# Fitting a minibinder to a Chitinophaga response regulator

How can a small helical protein cover exposed hydrophobic side chains while accommodating the charges around them? That is the problem at this site on a response regulator receiver domain-containing protein from Chitinophaga. All structures and outcomes here come from computation, not experiment.

Target: MKKKILIVEDEFIVAEDIQLTLQRAGYEVTDIAISVPAAIQSINDRLPELVLLDIFLQGPESGLELGKELDSRAIPFIYLTANNNPQIQAAARRTNPKAFMAKPFRDKDLLANVQRALLAP

Starting binder: MNFEEVAEYYIKILKRFGGTEKHAKELYEKLQELKDKGLYPPYEVGHKVLEEFIEKVKKERAQ

Predicted complex (target, then binder):
């Protein structure tokens, strides 16, 4: 069965690009969520094996709050971000992500990080 | 990532949204112009250029 991945990204162009890259590599994308509440509902509806999430989402909650929730549920996740603020990156690290990836990124780097995150129980 | 890899990232996405090789050349030239002016490569700048080109593609296809 294909590994299931949730994308949490409010930039539609970026989310669709990631979805196509993952689908071509043989992954299933369960949903594209554009907010923390939508992401949580999507997880409750269908548990993904990995979450890709932007630290900065539009709306009242940040991706760091989702990262804390994912960590508490033991759901693996990767941050995708254009933000290189050291304090934000330090806070994100404390949520135990499988990886950090900067935007823009190469498809091969995305796929390598996804594969690694899925192999580590 | 070097400039060519960053340009390839944006061009790939443009093509996924219906851009042609002509659109890709125009996007590349715009990115090169911004680089030459010292306005590139901040992600926000590159992403905004991409959004503008995708909107252009959409408008052309609606005509």

Each mutant is compared with the template, the best design so far. Changed residues belong to the binder, and the partners they touch belong to the target.

## E5K/V6I/F17Y

Problem: In helix 1, Glu5 forms a salt bridge with target Arg106, Val6 touches Pro104, and Phe17 meets Phe12, Ile13 and Glu16. Is this mutant a stronger binder?

Solution: No, it is predicted to be far weaker, and cannot be placed reliably. Lys5 may repel Arg106, though the changes are not separated.

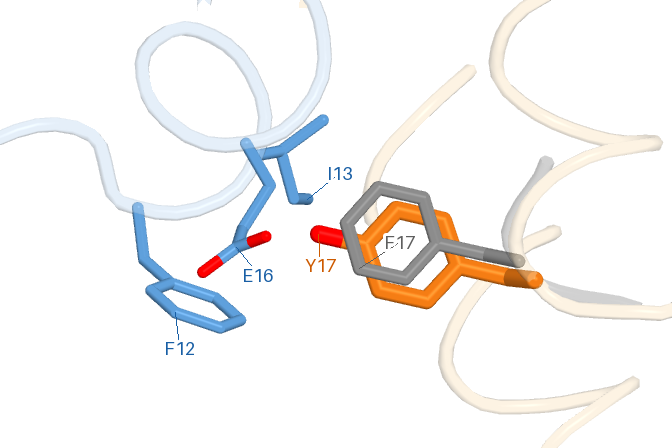
F17Y overlaid on the template's pose near target Phe12, Ile13 and Glu16, with the old side chain gray, the new orange and target residues blue. In every panel, a dashed line is a polar contact in that particular model; the text follows the consensus of the predictions, so the two can differ.

## E26I/Q32K/E51K

Problem: Glu26 and Gln32 in helix 2 have no lasting partners; Glu51 in helix 3 grazes target Ile13. Evaluate these changes.

Solution: The mutant probably outperforms the template, and replaces it. Lys51 lies against target Glu11 and Ile13, forming a salt bridge with Glu11. Since the other two positions stay unengaged, this charge reversal is the likeliest cause.

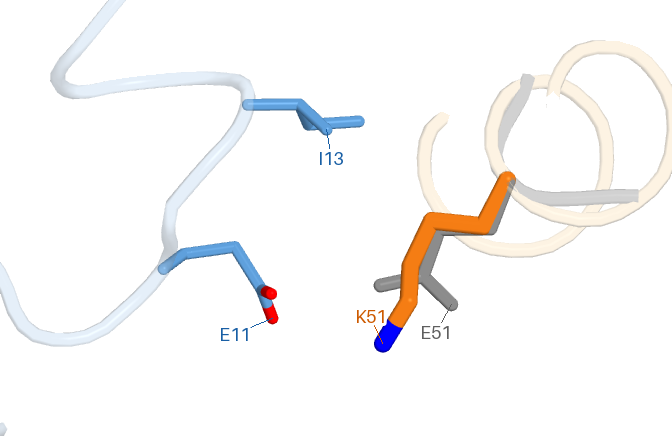
E51K beside target Glu11 and Ile13.

## Y9L/K12N/F17A

Problem: Tyr9 covers target Pro104 and Phe105, Lys12 pairs with Asp17 and Asp107, and Phe17 meets Phe12, Ile13 and Glu16. Do these changes impair binding?

Solution: Yes, severely in the prediction, which finds no dependable arrangement. Losing two rings and a charge may remove too much together.

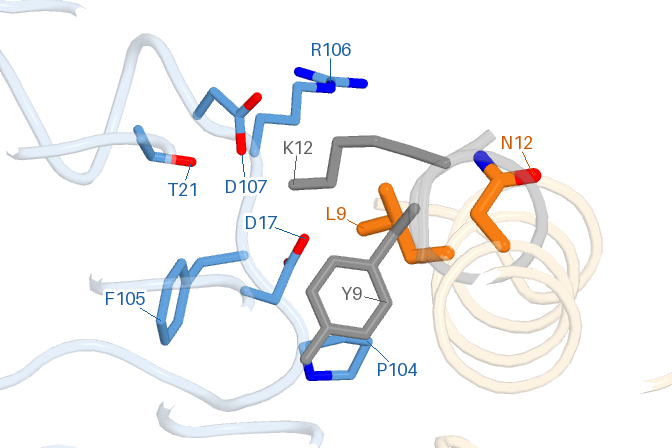
Y9L/K12N with target Asp17, Pro104, Phe105 and Asp107.

## K12M/R16F/H47K

Problem: Lys12 bridges two target aspartates. Arg16 pairs with Asp17, hydrogen-bonds to its backbone and Thr21, and touches Leu20, though near like-charged Arg24. His47 contacts Glu11 and Ile13. Is the mutant stronger?

Solution: No, it is predicted to be much weaker, with an uncertain placement. Plausibly, target Asp17 suffers from losing both positive partners.

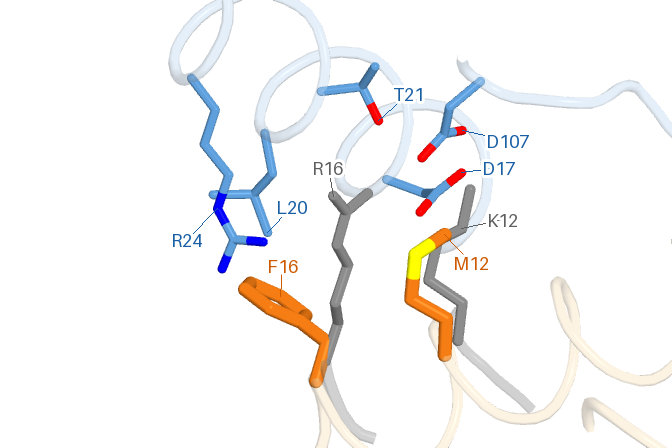
R16F/K12M overlaid on the template's pose near target Asp17, Leu20 and Asp107.

## M1R/K12N/Y43M

Problem: Terminal Met1 rests on target Pro104, Phe105 and Arg106; Lys12 pairs with the aspartates; Tyr43 in helix 3 covers Ala82, Lys103 and Pro104. Evaluate these changes.

Solution: The mutant probably falls far below the template. No trustworthy complex emerges, but Arg1 could repel target Arg106, and Asn12 cannot form salt bridges.

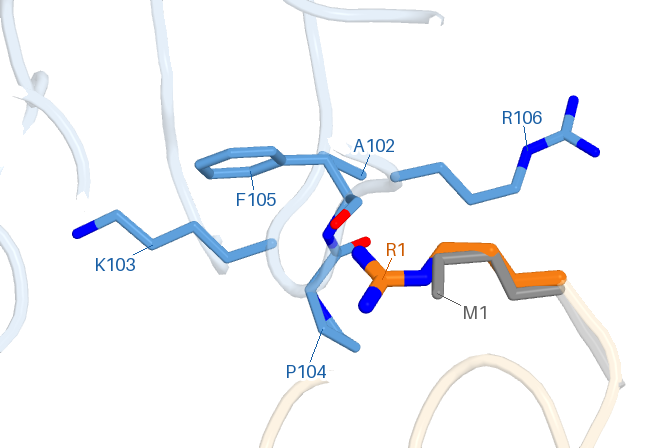
M1R overlaid on the template's pose near target Pro104, Phe105 and Arg106.

## Y40I/P42D/H47L

Problem: Loop residues Tyr40 and Pro42 make no regular contact, while His47 touches target Glu11 and Ile13. Do these changes impair binding?

Solution: No, predicted binding improves, and this becomes the template. Leu47 keeps both partners and may suit hydrophobic Ile13 better. The loop stays unengaged but could contribute indirectly.

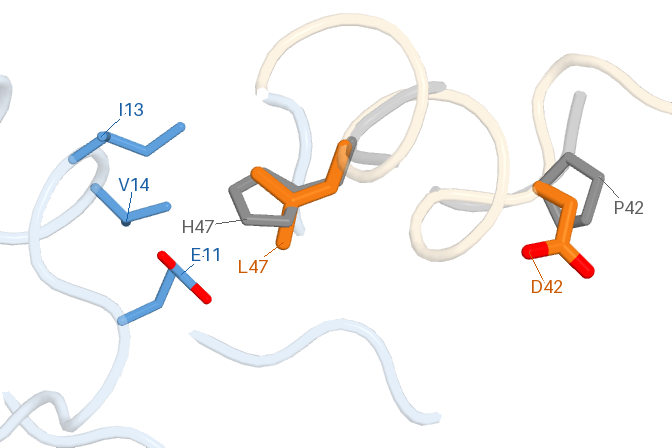
H47L/P42D with target Glu11, Ile13 and Val14.

## Y10H/K15R/V49A

Problem: Tyr10 brushes target Pro104; Lys15 and Val49 have no lasting partners. Is the mutant stronger?

Solution: No, it is predicted to be weaker. None of the new residues engages the target. Binder Ile13 gains target Ile13, but Val6 loses Pro104 and Tyr9 loses Phe105, suggesting that helix 1 shifts.

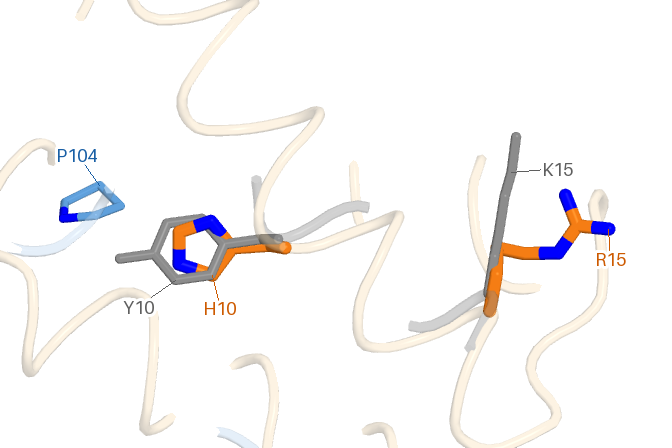
Y10H/K15R with target Pro104.

## V6I/P41D/E55A

Problem: Val6 touches target Pro104, while Pro41 in the loop and Glu55 in helix 3 make no regular contact. Evaluate these changes.

Solution: The mutant probably outperforms the template, and is carried forward. Only Ile6 contacts the target, again at Pro104. Its extra carbon may fit more snugly, but the unchanged partners leave the gain unexplained.

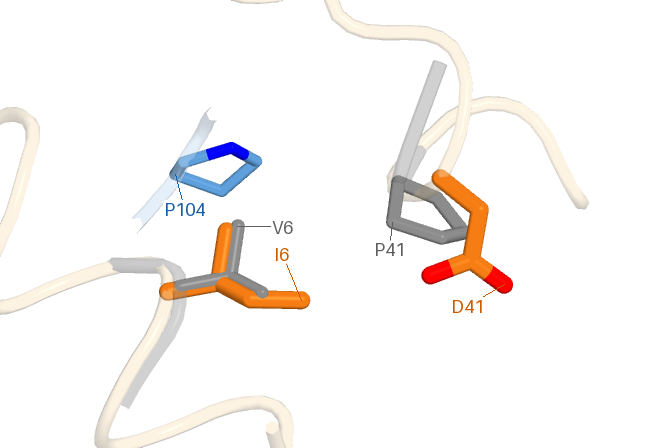
V6I/P41D with target Pro104.

## E5N/R16H/Y43W

Problem: Glu5 pairs with target Arg106, Arg16 with Asp17, and Tyr43 covers Ala82, Lys103 and Pro104. Do these changes impair binding?

Solution: Yes, predicted binding drops sharply. Asn5 merely touches Arg106, while His16 hydrogen-bonds to Asp17 and retains Leu20. Trp43 adds Val14, but Tyr9 loses Phe105. Two missing salt bridges may outweigh the added contact.

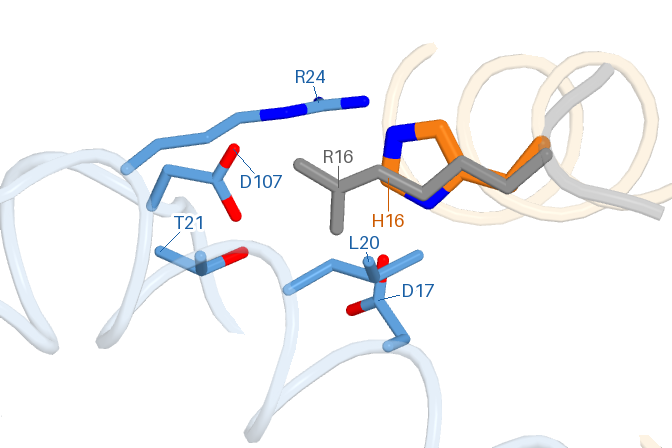
R16H with target Asp17, Leu20, Thr21 and Arg24.

## R16N/G46Q/I54V

Problem: Arg16 engages target Asp17, Leu20 and Thr21. In helix 3, Gly46 has no partner and Ile54 touches target Ile13. Is the mutant stronger?

Solution: No, it is predicted to be far weaker. Asn16 hydrogen-bonds to Asp17 and retains Leu20, Gln46 grazes Pro104, and Val54 keeps Ile13. Binder Ile6, Tyr9 and Leu47 all lose contacts, perhaps because a side chain at position 46 disturbs the fit.

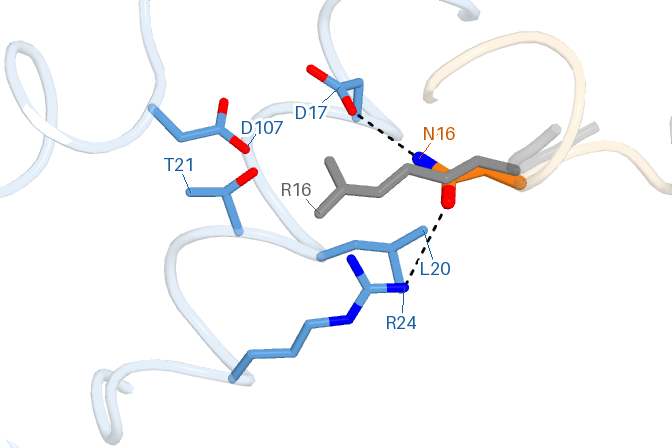
R16N with target Asp17, Leu20, Thr21 and Arg24.

## K12A/I13N/F17W

Problem: Lys12 and binder Ile13 both contact target Asp17, and Phe17 meets target Phe12, Ile13 and Glu16. Evaluate these changes.

Solution: The mutant probably underperforms by a wide margin, and its position is unresolved. Lost salt bridges, a polar Asn13 or a bulky Trp17 could each contribute.

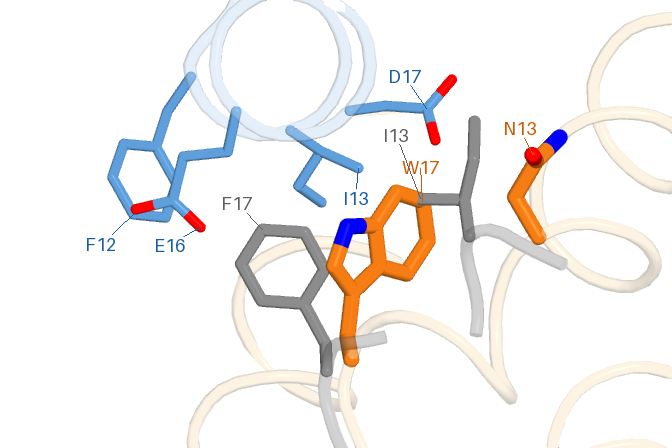
F17W/I13N with target Phe12, Ile13, Glu16 and Asp17.

## E5R/Y9R/Y43L

Problem: Glu5 pairs with target Arg106, and Tyr9 and Tyr43 both touch Pro104. Do these changes impair binding?

Solution: Yes, the predicted loss is large, with no reliable binding geometry. Removing both rings from Pro104 while adding positive charge near Arg106 is a plausible cause.

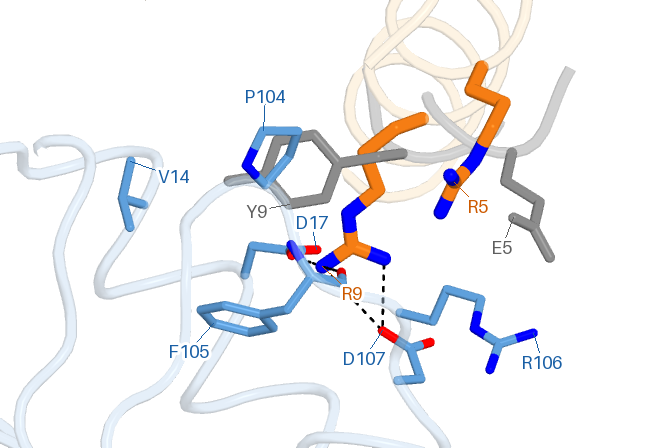
Y9R/E5R with target Pro104, Phe105 and Arg106.

## R16K/F17H/L47H

Problem: Arg16 pairs with target Asp17, while Phe17 and Leu47 both touch target Ile13. Is the mutant stronger?

Solution: No, it is predicted to be much weaker. Lys16 keeps the salt bridge and Leu20 but not the hydrogen bonds. His17 retains only Ile13, and His47 keeps Glu11 and Ile13. Tyr9 loses Phe105 and Lys51 loses Ile13. Two polar rings may suit target Ile13 poorly.

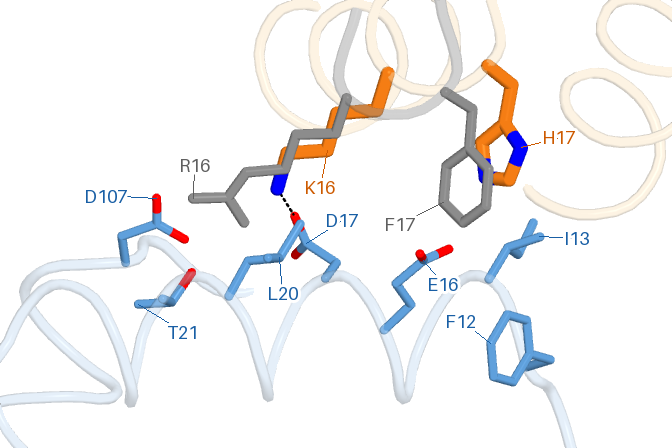
R16K/F17H with target Phe12, Ile13, Asp17 and Thr21.

## E5R/I13V/K51F

Problem: Glu5 and Lys51 form salt bridges with target Arg106 and Glu11 respectively, and binder Ile13 touches Asp17. Evaluate these changes.

Solution: The mutant probably does far worse than the template. Arg5 sits against like-charged Arg106, Phe51 keeps its neighbors without the salt bridge, and Val13 retains Asp17. Leu47 gains Val14, but Met1 and Tyr9 lose Phe105, and Lys12 sits less closely against Asp107. Poorer charge matching is the likely explanation.

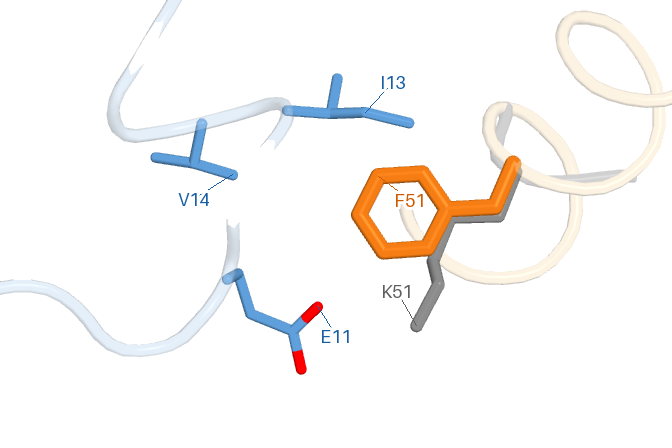
K51F with target Glu11, Ile13 and Val14.

## K12R/F17L/L47Q

Problem: Lys12 bridges target Asp17 and Asp107; Phe17 and Leu47 flank target Ile13. Do these changes impair binding?

Solution: Yes, predicted binding falls steeply. Arg12 preserves both salt bridges and binder Ile13 gains target Ile13, but Leu17 retains only that residue, and Gln47 just skims Glu11, Ile13 and Val14. Polarity at position 47 may be the cost.

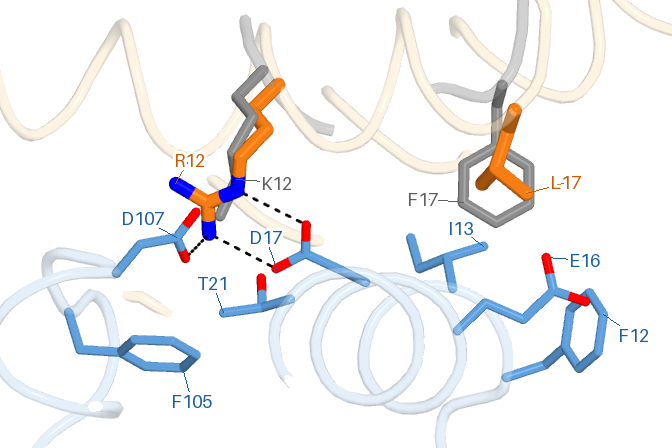
K12R/F17L with target Phe12, Ile13, Asp17 and Asp107.

## R16N/F17A/K56E

Problem: Arg16 engages target Asp17, Leu20 and Thr21; Phe17 meets Phe12, Ile13 and Glu16; Lys56 has no partner. Is the mutant stronger?

Solution: No, it is predicted to be about equivalent, so the template stays. Asn16 hydrogen-bonds to Asp17 and retains Leu20, Ala17 and Glu56 are unengaged, and Leu47 loses both partners. New contacts, from Lys12 to Thr21 and between the two Ile13 residues, may compensate. Thus neither R16N nor F17A alone clearly explains the earlier losses.

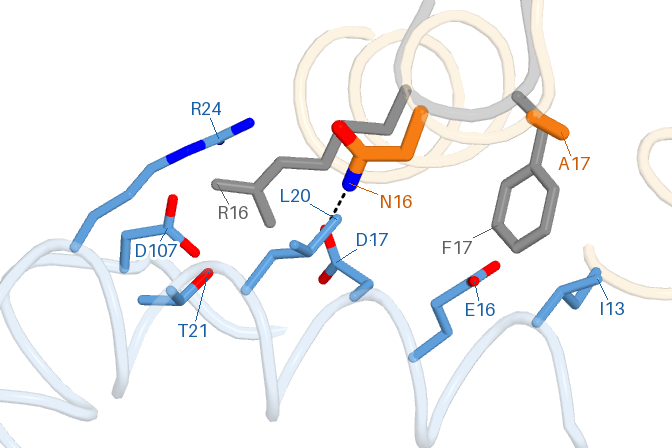
R16N/F17A with target Ile13, Glu16, Asp17 and Leu20.

## What the target wants

The best design combines E26I/Q32K/E51K, Y40I/P42D/H47L and V6I/P41D/E55A, and is predicted to bind far better than the start.

Final binder: MNFEEIAEYYIKILKRFGGTEKHAKILYEKLKELKDKGLIDDYEVGLKVLKEFIAKVKKERAQ

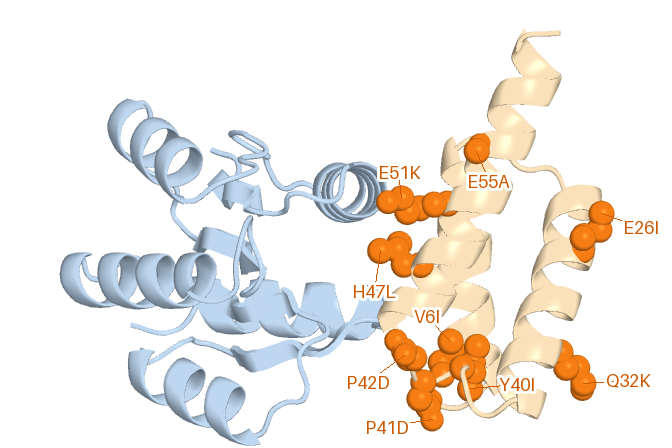
The final complex, with the target pale blue, the binder pale orange and changed side chains as orange spheres.

The predictions favor covering two hydrophobic patches. Binder Met1, Ile6 and the rings of Tyr9 and Tyr43 surround target Pro104. Binder Phe17, Leu47, Leu50, Ile54 and the chain of Lys51 surround target Ile13.

They also favor matched charges: binder Glu5 for target Arg106, Lys12 for Asp17 and Asp107, and Lys51 for Glu11. Binder Ile13 and Arg16 also contact Asp17, although Arg16 and Phe17 can be replaced together, alongside K56E, at little predicted cost.

The predictions disfavor positive charge facing target Arg106, neutral residues at binder position 12, polar ones at 47, and replacing Tyr9 or Tyr43. Because every mutant carries several changes, these preferences remain inferences.